# Fitting a minibinder to a strand edge of nitrogen regulatory protein PII 1

An exposed β-strand offers backbone hydrogen bonds, but a partner must also suit the side chains around it. On bacterial nitrogen regulatory protein PII 1, these mix hydrophobic groups, which favor burial, with charged groups, which need water or a countercharge. A 72-residue minibinder has to accommodate both. Every structure and outcome here is predicted, and none rests on measurement.

Target sequence: MQPSARNGAAQTDRAKPHKGRISPTAGAAVLLQATQDKGEHQMQMIRTIIRPEKTTEVLSELMSAGFPAVTKLDVVGRGKQKGIMVGDVQYDEIPKQMLMLVVNDEDKDDAVRVILRVARTGENGHYGDGRVFVSSVSEAWTISTGKAGL

Starting binder: MKKYEGQKFTGLEAIAVANDLLDGEDGVVTFESESGLFMYYVVDDGVPEFFVPQAAVQDLFTVISLKKFNDN

Binder F50 and V52, in strand 3, and Q54, in the following loop, form backbone hydrogen bonds with target R78, V76 and D74, respectively. Binder strand 2 covers the neighboring surface, where its D44 forms a salt bridge with target R131. Each mutant is compared with the parent, the best design so far.

## F51D and Q54W

Problem: What follows from placing aspartate in strand 3 and tryptophan in the next loop?

Solution: Predicted affinity decreases. In the parent, F51 rests against target I49, G77 and K96, and Q54 against target D74 and V76. The mutant cannot be placed reliably, so its contacts are unknown.

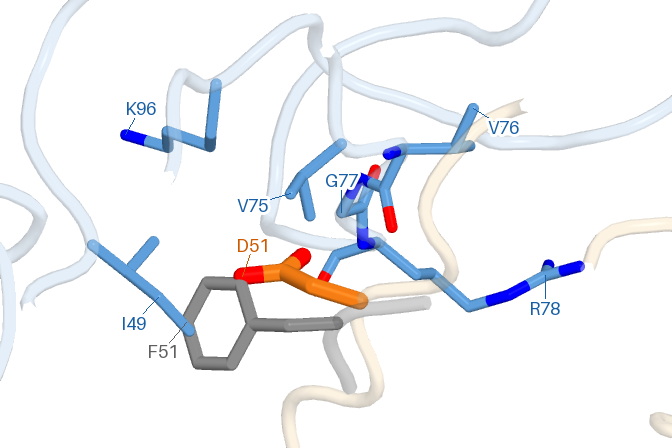
F51D is overlaid on the parent's pose near target I49, G77 and K96, with the old side chain gray, the new one orange and target residues blue. In every panel, a dashed line is a polar contact in that particular model; some don't hold up in repeat predictions, and the text doesn't count them.

## Y40W and P53H

Problem: How does the binder fare with a larger ring in strand 2 and histidine in strand 3?

Solution: It is expected to be a weaker binder. The parent's Y40 meets target I49 and F133, while its P53 grazes target D74, V75 and M98. No dependable binding mode remains, perhaps because either larger residue crowds the interface.

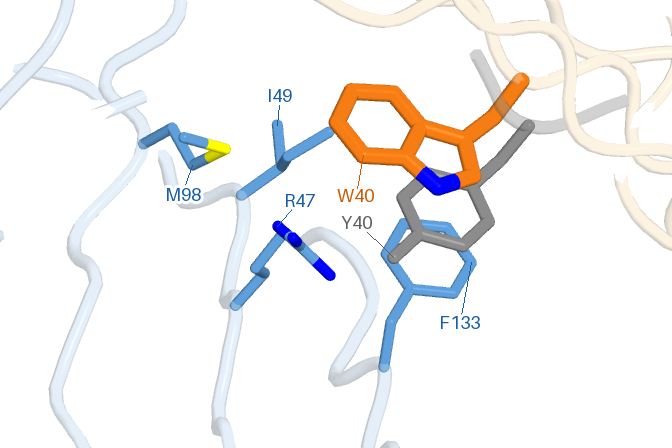
Y40W is shown with target R47, I49, M98 and F133.

## Y40F and Q54A

Problem: What if tyrosine loses its hydroxyl and glutamine shrinks to alanine?

Solution: The modelled interface deteriorates, and the binder's position becomes uncertain. Phenylalanine retains the ring that meets target I49 and F133, so the cost may lie in the missing hydroxyl, reduced packing against target D74 and V76, or both.

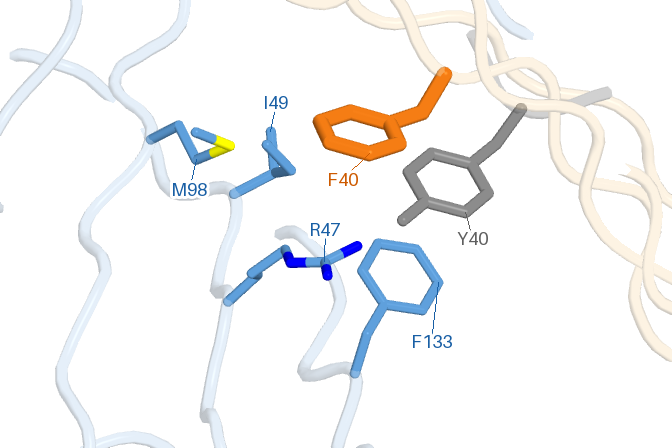
Y40F appears beside target R47, I49, M98 and F133.

## Y40E and V42Q

Problem: How do glutamate and glutamine serve in strand 2?

Solution: Predicted affinity decreases, with no settled placement. Glutamate plausibly suits hydrophobic target I49 and F133 less well than tyrosine, although losing valine against target R131 may also matter.

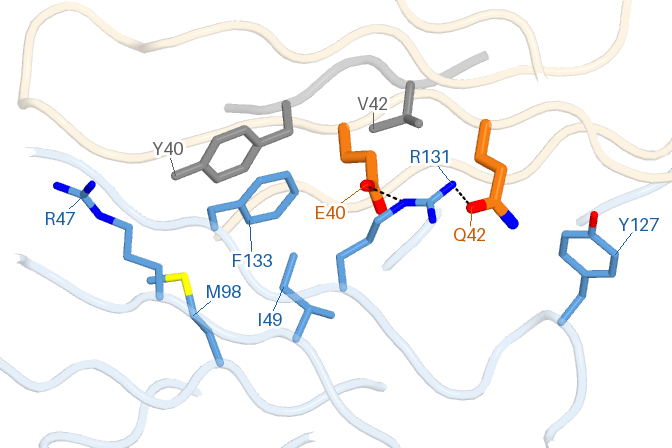
Y40E and V42Q are drawn with target I49, R131 and F133.

## Q54K

Problem: What does lysine alone do in the loop after strand 3?

Solution: This mutant is expected to be a weaker binder. The parent's glutamine lies against target D74 and V76, and a positive charge might seem suited to the aspartate. Yet no reliable complex emerges, and the contacts do not explain why.

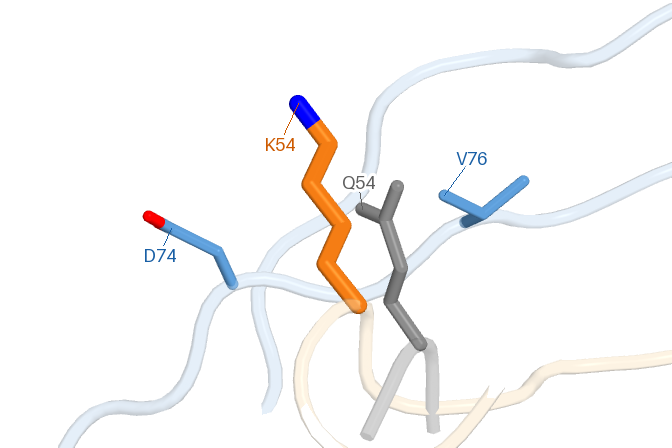
Q54K is shown near target D74 and V76.

## F51D

Problem: What happens when aspartate enters strand 3 by itself?

Solution: The modelled interface deteriorates, so this substitution suffices to unsettle the complex. Phenylalanine covers target I49, G77 and K96, whereas a short carboxylate probably covers less and is costly to remove from water.

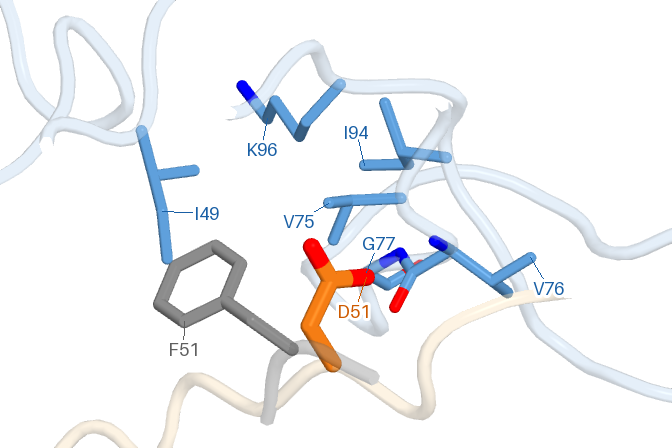
F51D is overlaid on the parent's pose among target I49, G77, I94 and K96.

## F51I

Problem: How does isoleucine compare at the same position?

Solution: Predicted affinity decreases, and the docking is again uncertain. Since both aspartate and isoleucine fall short, the surface around target I49 seems to need phenylalanine's reach or flat shape as well as its hydrophobicity.

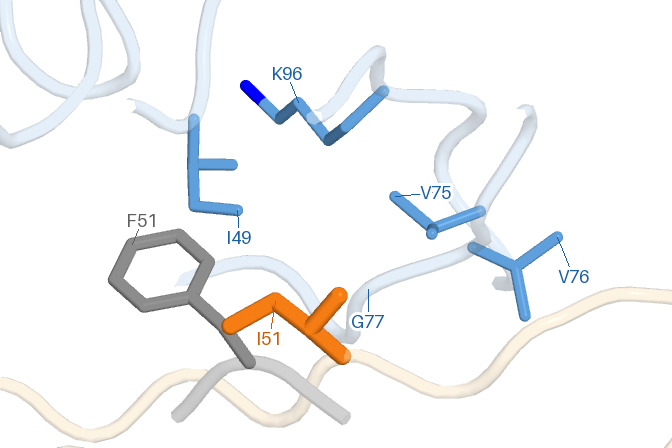
F51I appears with target I49, G77 and K96.

## V47I and Q54K

Problem: What comes of pairing the loop lysine with a larger branched residue in strand 3?

Solution: A weaker binder is expected. The parent's V47 touches target Y127, but the mutant's contacts cannot be assigned. Because Q54K is already unfavorable in this parent, the effect of isoleucine remains unknown.

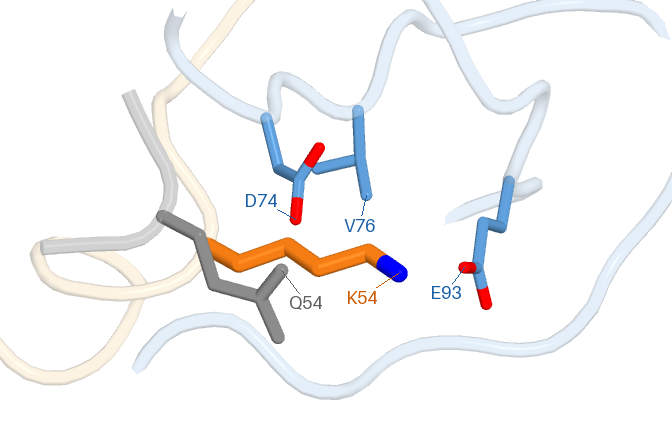
Q54K is drawn beside target D74, V76 and E93.

## V57E

Problem: What does a negative charge do farther along the loop?

Solution: Predicted affinity increases, and V57E is carried forward. Valine has no lasting target contact, whereas glutamate forms a salt bridge with target R78, apparently outweighing repulsion from nearby target E93. Binder F51 also gains contact with target R131.

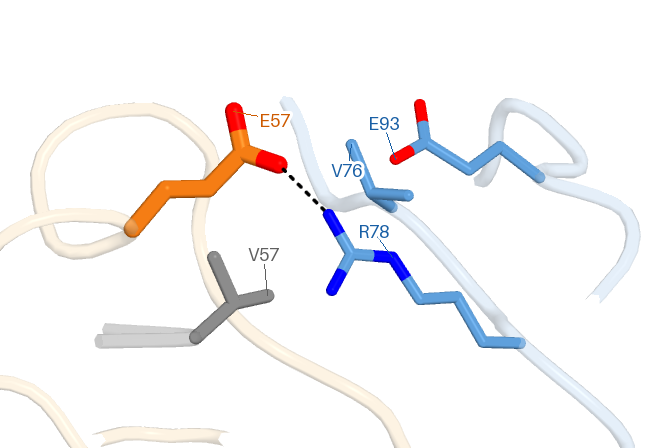
V57E is shown with target V76, R78 and E93.

## Y40E and V42W

Problem: How does the new parent respond to glutamate and tryptophan in strand 2?

Solution: The modelled interface deteriorates sharply, leaving no trustworthy arrangement. Both original residues contact target F133, and binder V42 also meets target R131. Added charge, added bulk or both may spoil this packing.

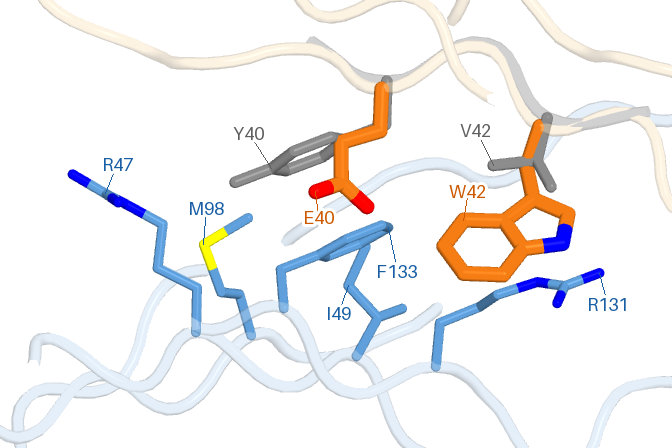
Y40E and V42W are overlaid on the parent's pose near target I49, R131 and F133.

## F50V

Problem: What if valine replaces the other phenylalanine of strand 3?

Solution: Predicted affinity is essentially unchanged, and the parent stays. Valine preserves both the backbone hydrogen bond and the packing with target R78, suggesting that the ring is dispensable. Binder Y40 picks up contact with target M98.

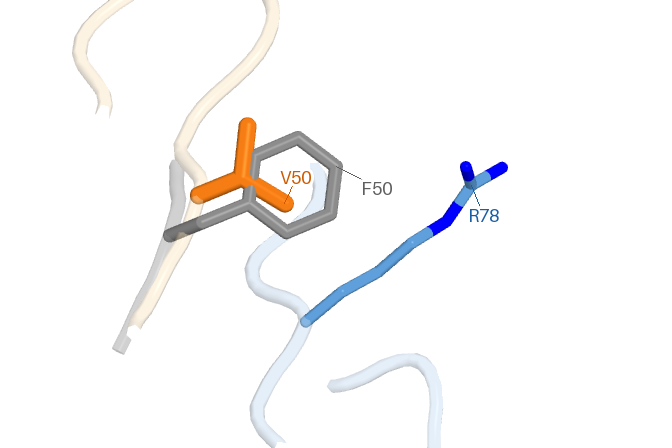
F50V appears next to target R78.

## F38I

Problem: What follows from exchanging a ring for a branched side chain in strand 2?

Solution: Predicted affinity increases greatly, and F38I joins the parent. Both residues lie against target R47, and binder F51 loses its contact with target R131, so the contacts do not explain the gain. Isoleucine's preference for β-strands may contribute.

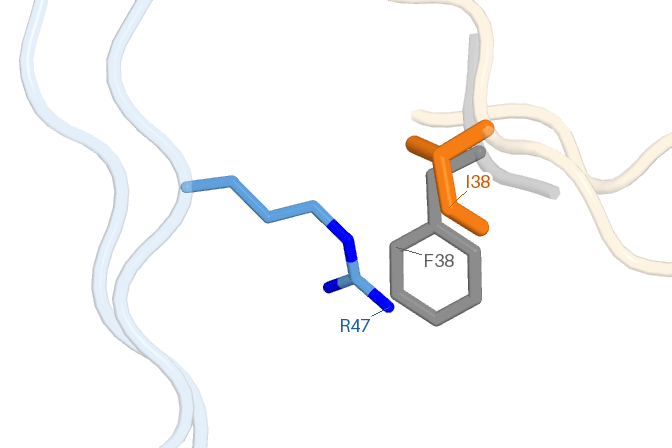
F38I is shown beside target R47.

## Y40V

Problem: How does a similar exchange work two residues along?

Solution: The mutant is expected to be a much weaker binder, with no well-defined placement. Tyrosine now spans target R47 and F133, which valine is probably too short to do. This isolated substitution agrees with the paired ones in favoring tyrosine.

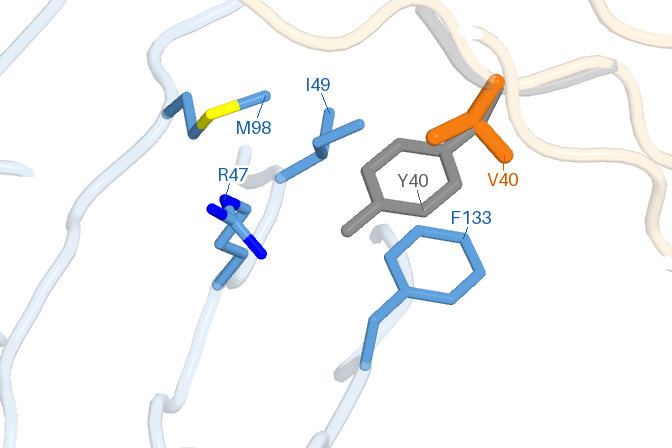
Y40V is overlaid on the parent's pose with target R47, I49, M98 and F133.

## P53R

Problem: What does arginine do in place of the strand 3 proline?

Solution: Predicted affinity decreases steeply, and the binding mode becomes unclear. Proline only brushes target D74 and V75. As with histidine earlier, a larger residue may lack room, or proline's rigidity may help align the neighboring backbone hydrogen bonds.

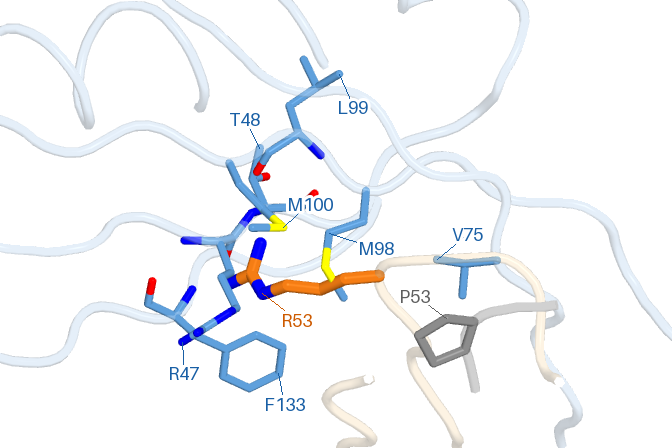
P53R is overlaid on the parent's pose near target R47, V75, M98 and F133.

## L12E and Q54K

Problem: What results when glutamate in helix 1 accompanies the loop lysine?

Solution: The modelled interface improves, and both substitutions are kept. Binder position 12 has no persistent target contact before or after, while lysine retains glutamine's backbone bond to target D74 and its packing with D74 and V76. Q54K alone is unfavorable in the starting design, so L12E or the intervening substitutions may make the difference; the contacts leave this open.

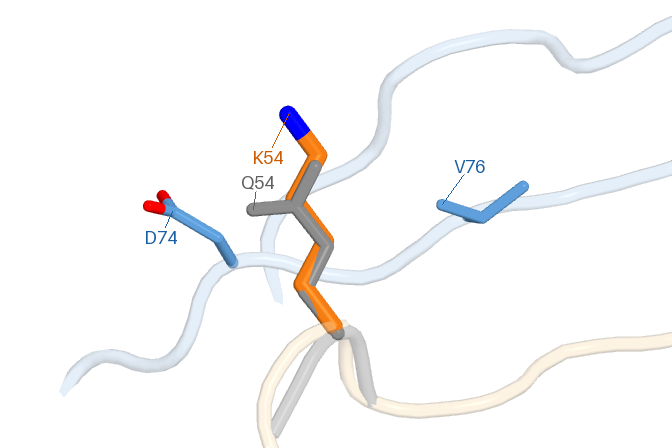
Q54K is drawn with target D74 and V76.

## G11L

Problem: How does leucine compare with glycine in helix 1?

Solution: Predicted affinity holds about level, so the parent is retained. Leucine generally favors a helix more than glycine does, but neither residue engages the target consistently here.

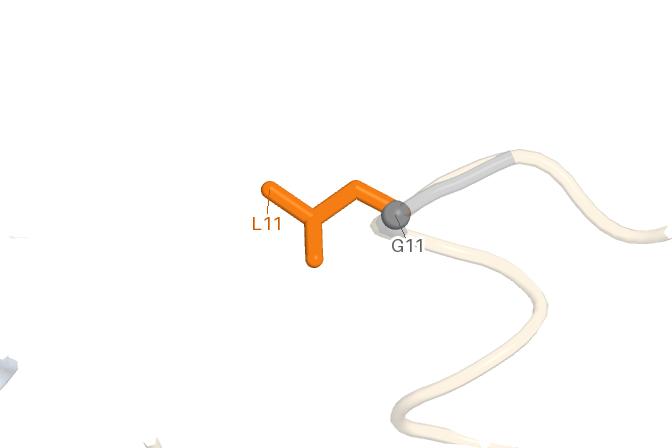
G11L is shown with no target residue near enough to draw.

## G11L and F50V

Problem: What happens when these helix and strand substitutions are combined?

Solution: A stronger binder is expected, and it becomes the parent. Binder V50 keeps the backbone bond to target R78 but gives up the packing, while binder L11 grazes that arginine and E12 gains a salt bridge to it. Binder Y40 loses contact with target M98.

Each substitution is neutral alone, though F50V is isolated only in an earlier parent. Together they may let the helix approach the arginine.

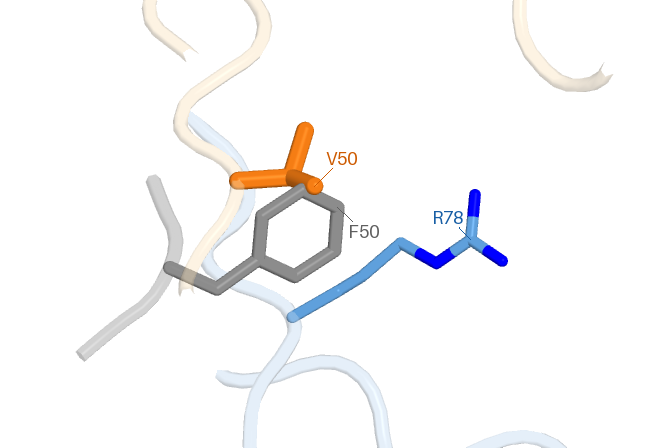
F50V is shown alongside target R78.

## E49P and K67M

Problem: What is the effect of proline in strand 3 with methionine in strand 4?

Solution: The modelled interface deteriorates severely, and no credible placement survives. The parent's E49 lightly touches target R78, Y127 and R131, while its K67 has no regular target partner. Proline lacks a backbone NH and may disrupt the pairing strand, but its effect is not isolated.

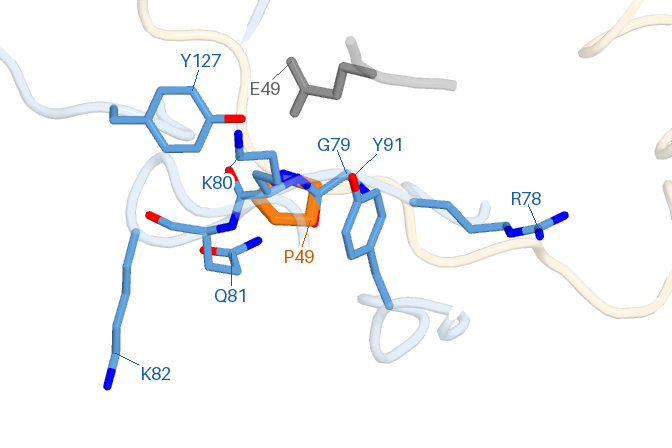
E49P is overlaid on the parent's pose near target R78, G79, K80 and Y127.

## F69D

Problem: What if aspartate replaces phenylalanine near the binder's C-terminus?

Solution: Predicted affinity stays much the same, and the substitution is not kept. Neither residue makes sustained target contact, which probably explains this loop position's tolerance.

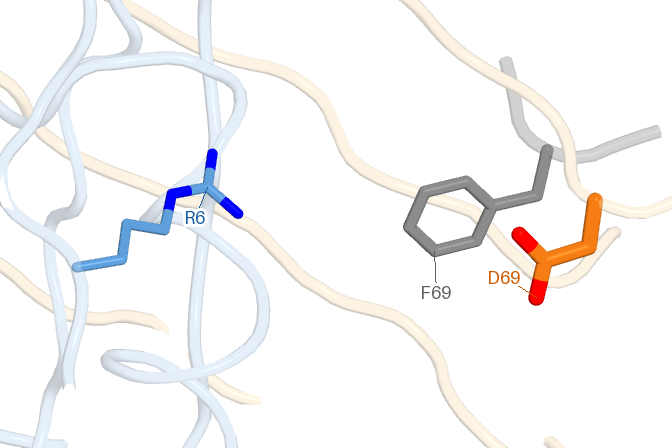
F69D appears with target R6.

## The design with G11L, L12E, F38I, F50V, Q54K and V57E

The best design overall is expected to be a much stronger binder than the start, and its interface is predicted with confidence.

Final sequence: MKKYEGQKFTLEEAIAVANDLLDGEDGVVTFESESGLIMYYVVDDGVPEVFVPKAAEQDLFTVISLKKFNDN

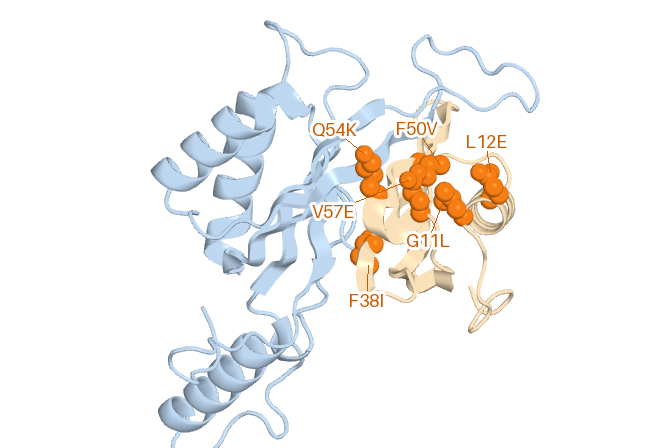
The final complex shows the target in pale blue and the binder in pale orange, with side chains that differ from the start as orange spheres.

## What this target wants from a binder

The predictions favor backbone pairing from binder positions 50, 52 and 54 to target R78, V76 and D74. Beside it, they favor phenylalanine at 51 against target I49, tyrosine at 40 across target R47 and F133, and isoleucine at 38 against target R47. Binder V28, V42 and V47 extend the packing over target F133, R131 and Y127, although none is varied alone.

Acidic side chains appear to suit the target's arginines: binder D44 pairs with R131, and binder E12 with R78 once L11 and V50 are present. Binder E57 is favorable when introduced, but in the final model it lacks its salt bridge and remains near the like charge of target E93.

The predictions argue against replacing binder Y40 or F51, putting a bulky residue in place of P53 and, less certainly, introducing proline at 49. Lysine at 54 has mixed outcomes and is best judged together with the rest of the binder.